Q: The target is small ribosomal subunit protein bS6m from Neognathae: MPRYELALILKAMQRPETAAVLKRTVEALMERGAIVRNLENLGERALPYKISKHNHRHRRGGYFLVDLEGPPSIVSTMMDHLGRDIDIIRRAFIKYPVSKTEECSGIVPVNCEDKLIPKKK

The starting minibinder is: QLNLSDEELGRAQSFNILYARFGMSAEEVERKMDRMIPPSSRMGRRVKRAFRAMVREYDREMRRAARAAHN

The predicted pose of the binder on its target:
Amino acid sequence: MPRYELALILKAMQRPETAAVLKRTVEALMERGAIVRNLENLGERALPYKISKHNHRHRRGGYFLVDLEGPPSIVSTMMDHLGRDIDIIRRAFIKYPVSKTEECSGIVPVNCEDKLIPKKK
Amino acid sequence: QLNLSDEELGRAQSFNILYARFGMSAEEVERKMDRMIPPSSRMGRRVKRAFRAMVREYDREMRRAARAAHN
Repeated sequence: MPRYELALILKAMQRPETAAVLKRTVEALMERGAIVRNLENLGERALPYKISKHNHRHRRGGYFLVDLEGPPSIVSTMMDHLGRDIDIIRRAFIKYPVSKTEECSGIVPVNCEDKLIPKKK
Repeated sequence: QLNLSDEELGRAQSFNILYARFGMSAEEVERKMDRMIPPSSRMGRRVKRAFRAMVREYDREMRRAARAAHN
């Protein structure tokens, strides 16, 4: 399947609200047949220019990258889906040239410092 | 069983993100997994097994990290 990077800029929100947006986005990708390889939090930043979305002018946003593989149809369906989400200021798919990783590295540990909703267990 | 296919491992990683990053319980993730991949299929059984292994590894690493931080 083709490999994509989904760049997201979310409204500046509290951590639980941000996590909910990312969770539903990952779920929507997976429901459409995607394999989500990684999710990276790049942090909240001042925007390099004003972005008007949903009748609001945004000065700051949370930057995220989603590394995924999926069928080509996922781009159009997800762009439409994400465009309706009031908490997402910007979304963009970046198609990469296929650089196959033929080796499985086993179970990849998740960085616990990036955990968005801590588990008590 | 030695190695899972890249697809099987990748799909299990996707479900593990819901567990480890978003705090869903393993049971909730497995229910979602069953809706998305038929549990009776070879793919479904292998992805679920890989996911369960990832949960055990994550929980072990969290316990190890907690003990190290307590020092």

A: Every effect described here rests on a computed assessment of a predicted interface, so neither structures nor outcomes are measured.

Q: Do the binder mutations L9M, N16F, A20V and P38S together strengthen binding?

A: No, predicted binding weakens. In helix 1, L9 loses its packing against target C104, while positions 16 and 20 lose touch with target V110. Loop residue 38 has no steady contact either way. No single mutation can be blamed.

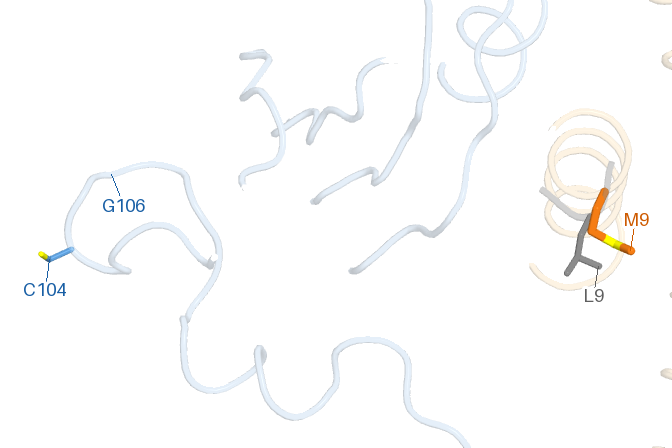
L9M is shown near target C104 and G106, with the old side chain gray, the new one orange and target residues blue. Each close-up shows one of several predicted models, with close polar atoms joined by dashes; the discussion ignores those that don't recur across predictions.

Q: Does Q13I disrupt association with the target?

A: Yes, severely, in the prediction. Q13, in helix 1, only grazes target V36 and R37, yet the mutant cannot be placed reliably. Such light contacts don't explain the loss.

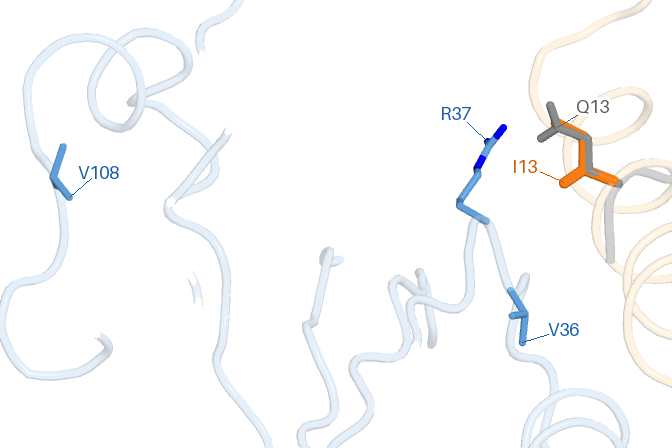
Q13I is shown with target V36, R37 and V108.

Q: How's binding affected by E7F, F15W, Y19W and K32R?

A: Very negatively, as modelled. In helix 2, K32R gives up a salt bridge to target E27 despite keeping its charge. F7 adds target M1 to its I35 contact, W15 still meets target M30, and W19 has no steady partner. Binder R11 gains hydrogen bonds while S14 and L18 lose some packing, suggesting a shifted fit.

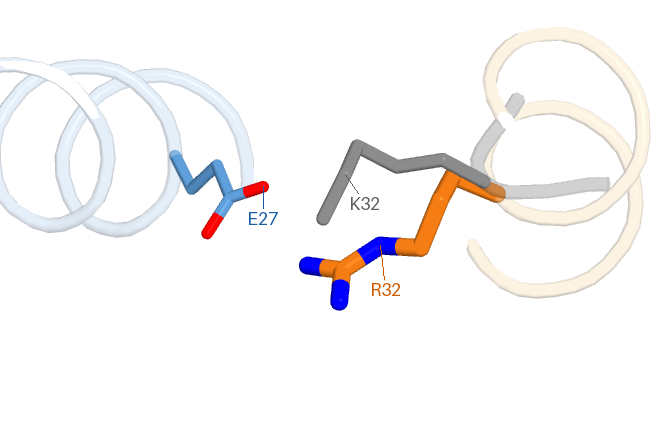
K32R is shown beside target E27, with the old binder laid onto the new pose.

Q: Does L9K compromise recognition of the target?

A: No, predicted recognition improves, and this mutant becomes the working design. Lysine loses leucine's contact with target C104 and forms no steady replacement, so the contacts leave the gain unexplained.

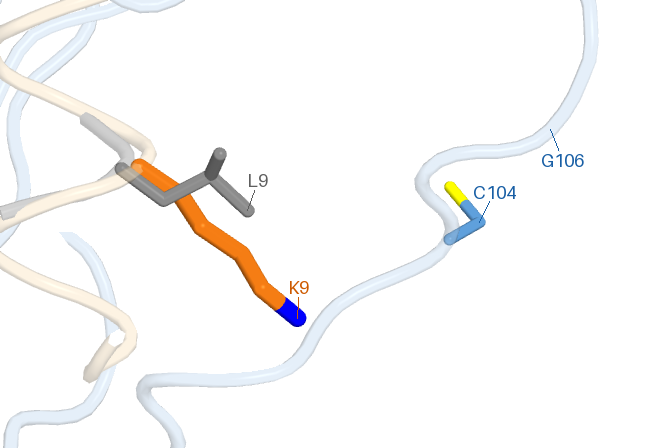
L9K is shown near target C104 and G106.

Q: Do R21Q, G23D, M24L and M36S give stronger binding than the working design's?

A: No, predicted binding weakens sharply. R21Q loses a hydrogen bond to the backbone of target L39, and M36S, in helix 2, loses packing against target M30 and E31, plausibly because both replacements are shorter. In the loop, L24 still meets target K23, while G23D drops a faint contact with target I117.

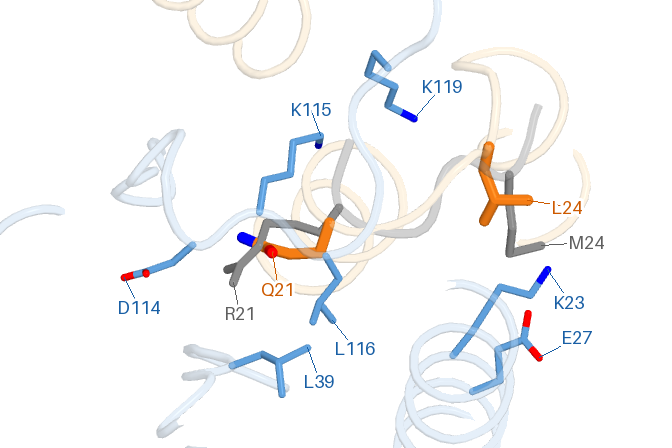
R21Q and M24L are shown with target residues including K23, L39 and L116.

Q: Does F15A disrupt association?

A: Yes, modelled association suffers. The helix 1 phenylalanine rests against target M30, which alanine scarcely reaches. Aromatic rings pair well with methionine, so lost nonpolar contact is the likely cost.

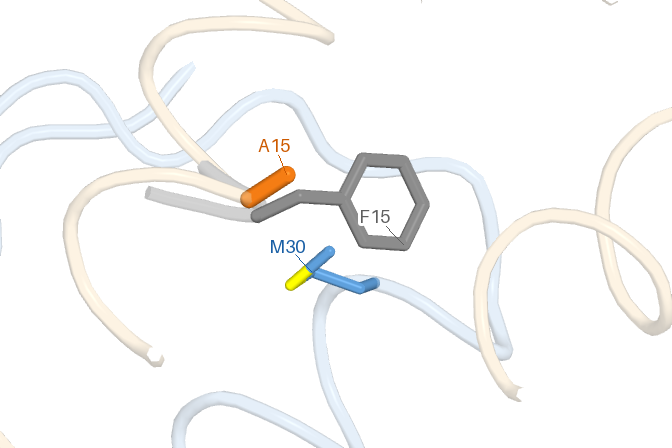
F15A is shown beside target M30.

Q: How's binding affected by Q13I, Y19F, A53I and N71Q?

A: Positively, by prediction, and all four join K9 in the working design. I13 lies against target R37, as Q13 does in the L9K design. Y19F loses contact with target K119, and neither position 53 in helix 3 nor terminal position 71 engages the target. The contacts don't explain the gain, but since Q13I alone badly hurts the starting design, its effect seems to depend on context.

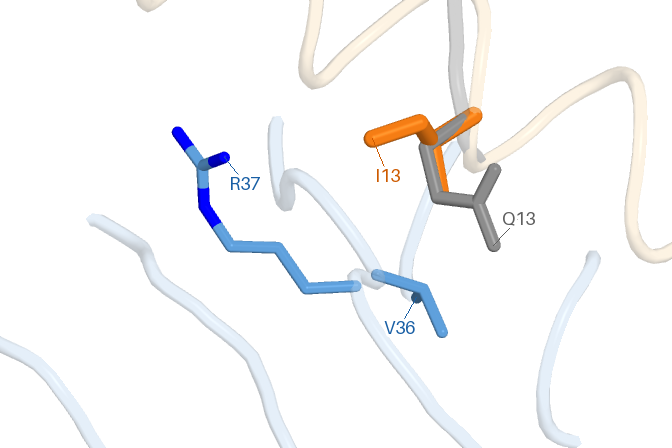
Q13I is shown with target V36 and R37.

Q: Does D6Q compromise recognition?

A: Yes, computed recognition declines. D6, early in helix 1, holds target R37 through a salt bridge and a hydrogen bond from its own backbone, whereas neutral glutamine only brushes it. That pairing apparently outweighs any repulsion from nearby target E69.

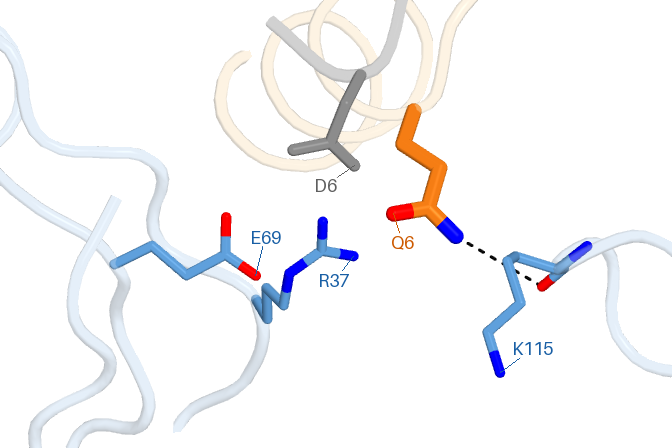
D6Q is shown with target R37, E69 and K115.

Q: Do R11K, S14Y, F15Y and K32P bring stronger binding?

A: No, predicted binding is far weaker, with no dependable placement. In the working design, S14 nestles against target M30 and V36, hydrogen bonding to the latter's backbone. Tyrosine may not fit there, and proline at 32 cannot form the salt bridge and may distort helix 2.

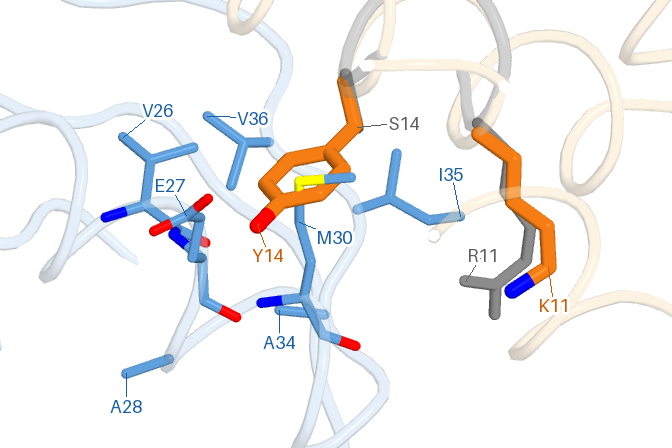
S14Y and R11K are overlaid on the earlier pose near target M30, I35 and V36.

Q: Do D6H, R11M, R21F and F22I disrupt association?

A: Yes, heavily, and the predicted arrangement is uncertain. The original F22 contacts target A19, L22, K23, V26 and L39, a largely nonpolar patch that isoleucine may fill poorly. The side chains that bond to target R37 and L39 are also replaced.

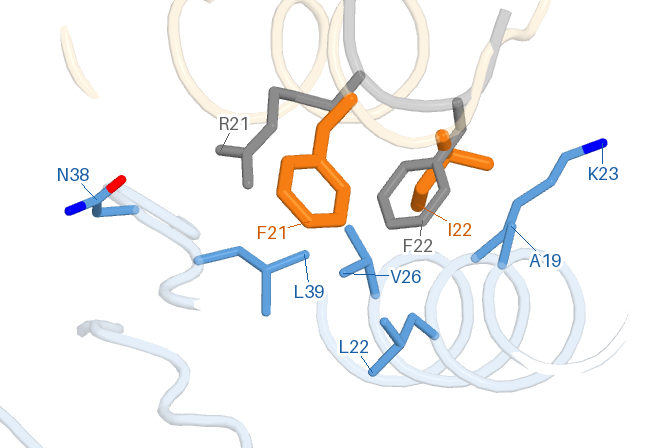
F22I and R21F are overlaid on the earlier pose near target L22, V26 and L39.

Q: How's binding affected by D6E, A20R, R21F and M36L?

A: Very negatively, in the prediction. E6 keeps the charge but loses the bridge to target R37. F21 lies against target L39, but its ring cannot supply arginine's hydrogen bond. L36 retains methionine's partners, R20 finds none, and a new salt bridge from binder R35 to target E31 fails to compensate.

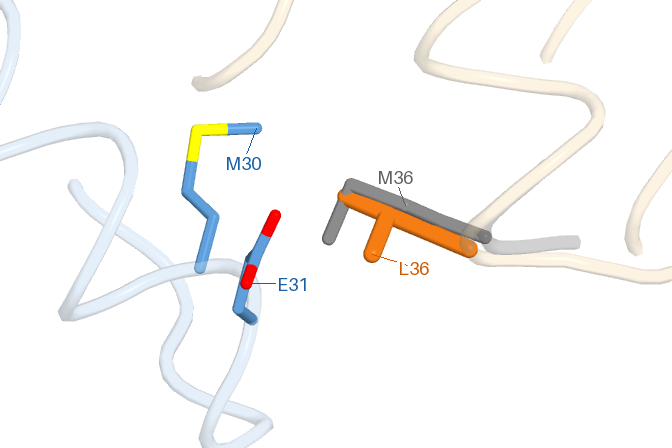
M36L is shown with target M30 and E31.

Q: Do G10Q, S14M, R21M and K32R compromise recognition?

A: Yes, modelled recognition falls steeply, leaving no trustworthy pose. Binder G10 and S14 are small residues facing the target strand around V36, so longer side chains may crowd it. Methionine also lacks the hydrogen bond donors of S14 and R21.

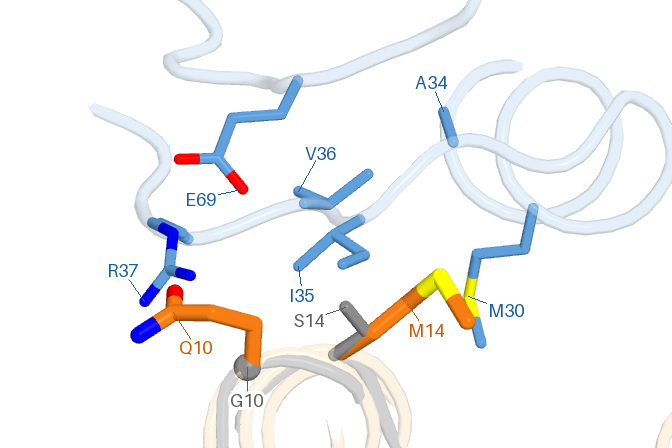
S14M and G10Q are overlaid on the earlier pose near target I35, V36 and R37.

Q: Does M36I strengthen binding?

A: No, predicted binding weakens. Both side chains lie against target M30 and E31, so the contacts offer no clear cause. Flexible, unbranched methionine may simply fit better.

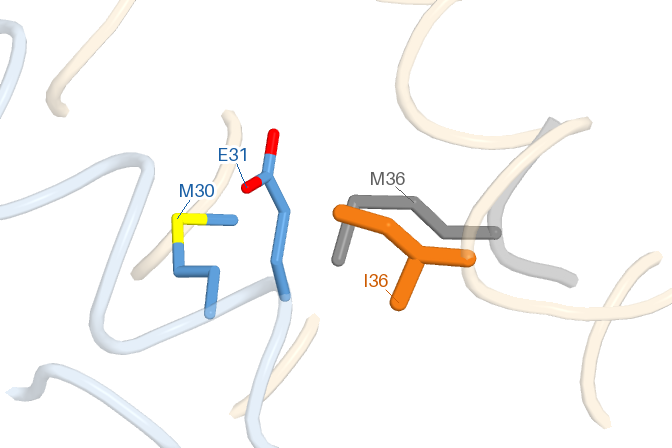
M36I is shown with target M30 and E31.

Q: Do E7G, S14Q, F15A and F22L disrupt association?

A: Yes, greatly, and no convincing complex is predicted. The mutations trim side chains that rest on target I35, M30 and the patch around V26, while enlarging S14. F15A is harmful alone, but its share here is unknown.

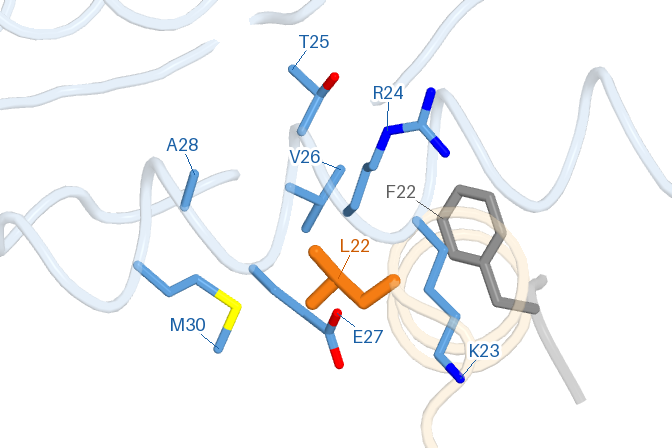
F22L is overlaid on the earlier pose near target K23, V26 and E27.

Q: How's binding affected by F15H, I17E, M24F and K32I?

A: Very negatively, as computed, with the binder's position unresolved. I17E puts a charge where isoleucine meets target V36 and N38, F15H makes target M30's partner more polar, and K32I removes the charge facing target E27. Any could contribute, as could a bulkier residue beside target K23.

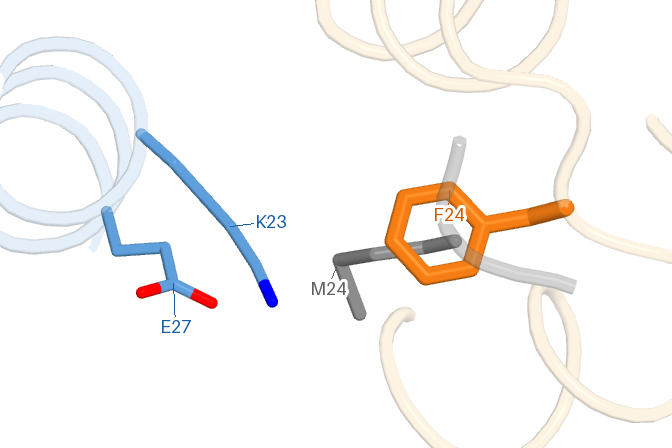
M24F is overlaid on the earlier pose near target K23 and E27.

Q: Do R11K, S14N, F15L and L18M compromise recognition?

A: Yes, predicted recognition is much poorer, and no reliable pose emerges. In the working design, R11 meets target I35, while S14, F15 and L18 all touch target M30. Each mutation roughly preserves chemical character, which suggests that shape matters here.

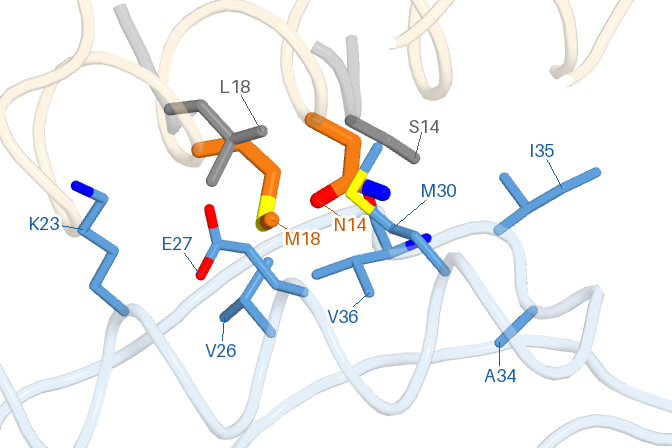
S14N and L18M are overlaid on the earlier pose near target E27, M30 and V36.

Q: Do E7L, S14T, F22H and M36Q bring stronger binding?

A: No, expected binding is far weaker, and the new contacts are uncertain. Histidine and glutamine put polar groups where F22 and M36 pack against the target helix, and even threonine's extra methyl might crowd target V36.

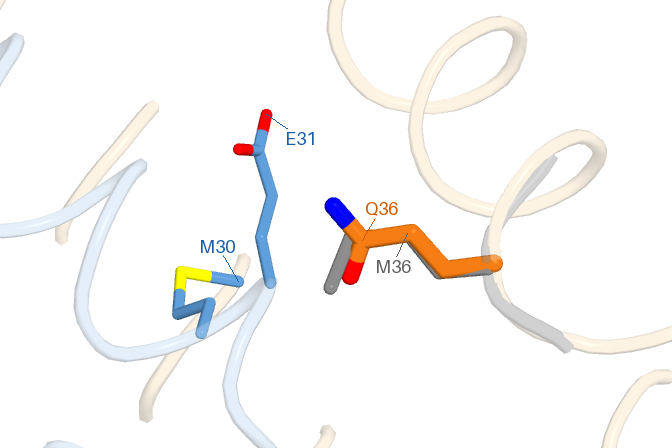
M36Q is overlaid on the earlier pose near target M30 and E31.

Q: Do D6E, E7S, I13F and F22L disrupt association?

A: Yes, profoundly, with no well-defined complex predicted. Binder D6 and I13 both engage target R37, so changing them together may unsettle that site, while the smaller S7 and L22 may cover target I35 and V26 less well.

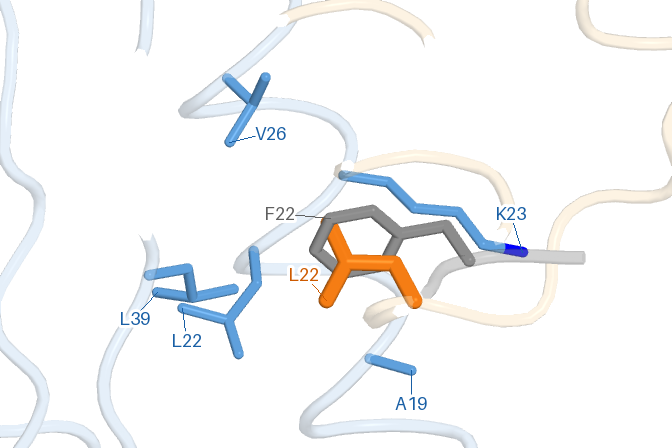
F22L is shown with target A19, L22, K23, V26 and L39.

Q: Which design comes out best overall?

A: The one carrying L9K, Q13I, Y19F, A53I and N71Q, which has a confidently modelled interface and is predicted to bind far better than the start: QLNLSDEEKGRAISFNILFARFGMSAEEVERKMDRMIPPSSRMGRRVKRAFRIMVREYDREMRRAARAAHQ

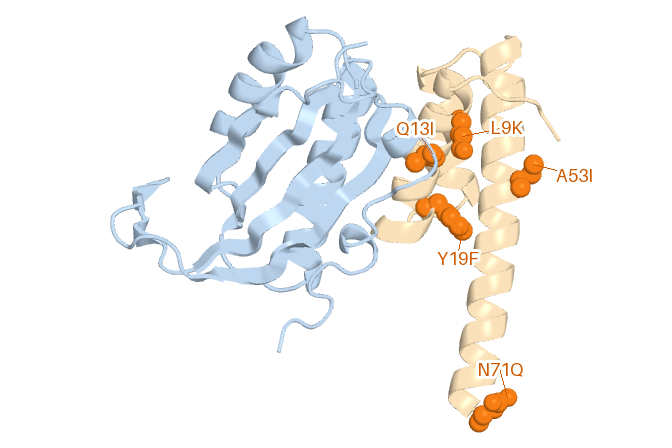
The final complex is shown with the target pale blue, the binder pale orange and the mutated side chains as orange spheres.

Q: What does this target want from a binder?

A: The predictions favor nonpolar side chains along the target helix: F22 in the patch around target V26, and F15, L18 and M36 around target M30. Along the target strand, they favor small G10 and S14, nonpolar I17, and hydrogen bonds from S14 and R21 to the target backbone. Binder D6 and K32 supply opposite charges to target R37 and E27.

Single mutations support D6, F15 and M36, as well as K9, which lacks a steady contact; the other preferences are inferred from combined changes. The predictions argue against neutralizing D6, shrinking F15, enlarging S14 or replacing R21, F22, K32 or M36, and against assuming that a similar side chain will serve equally well.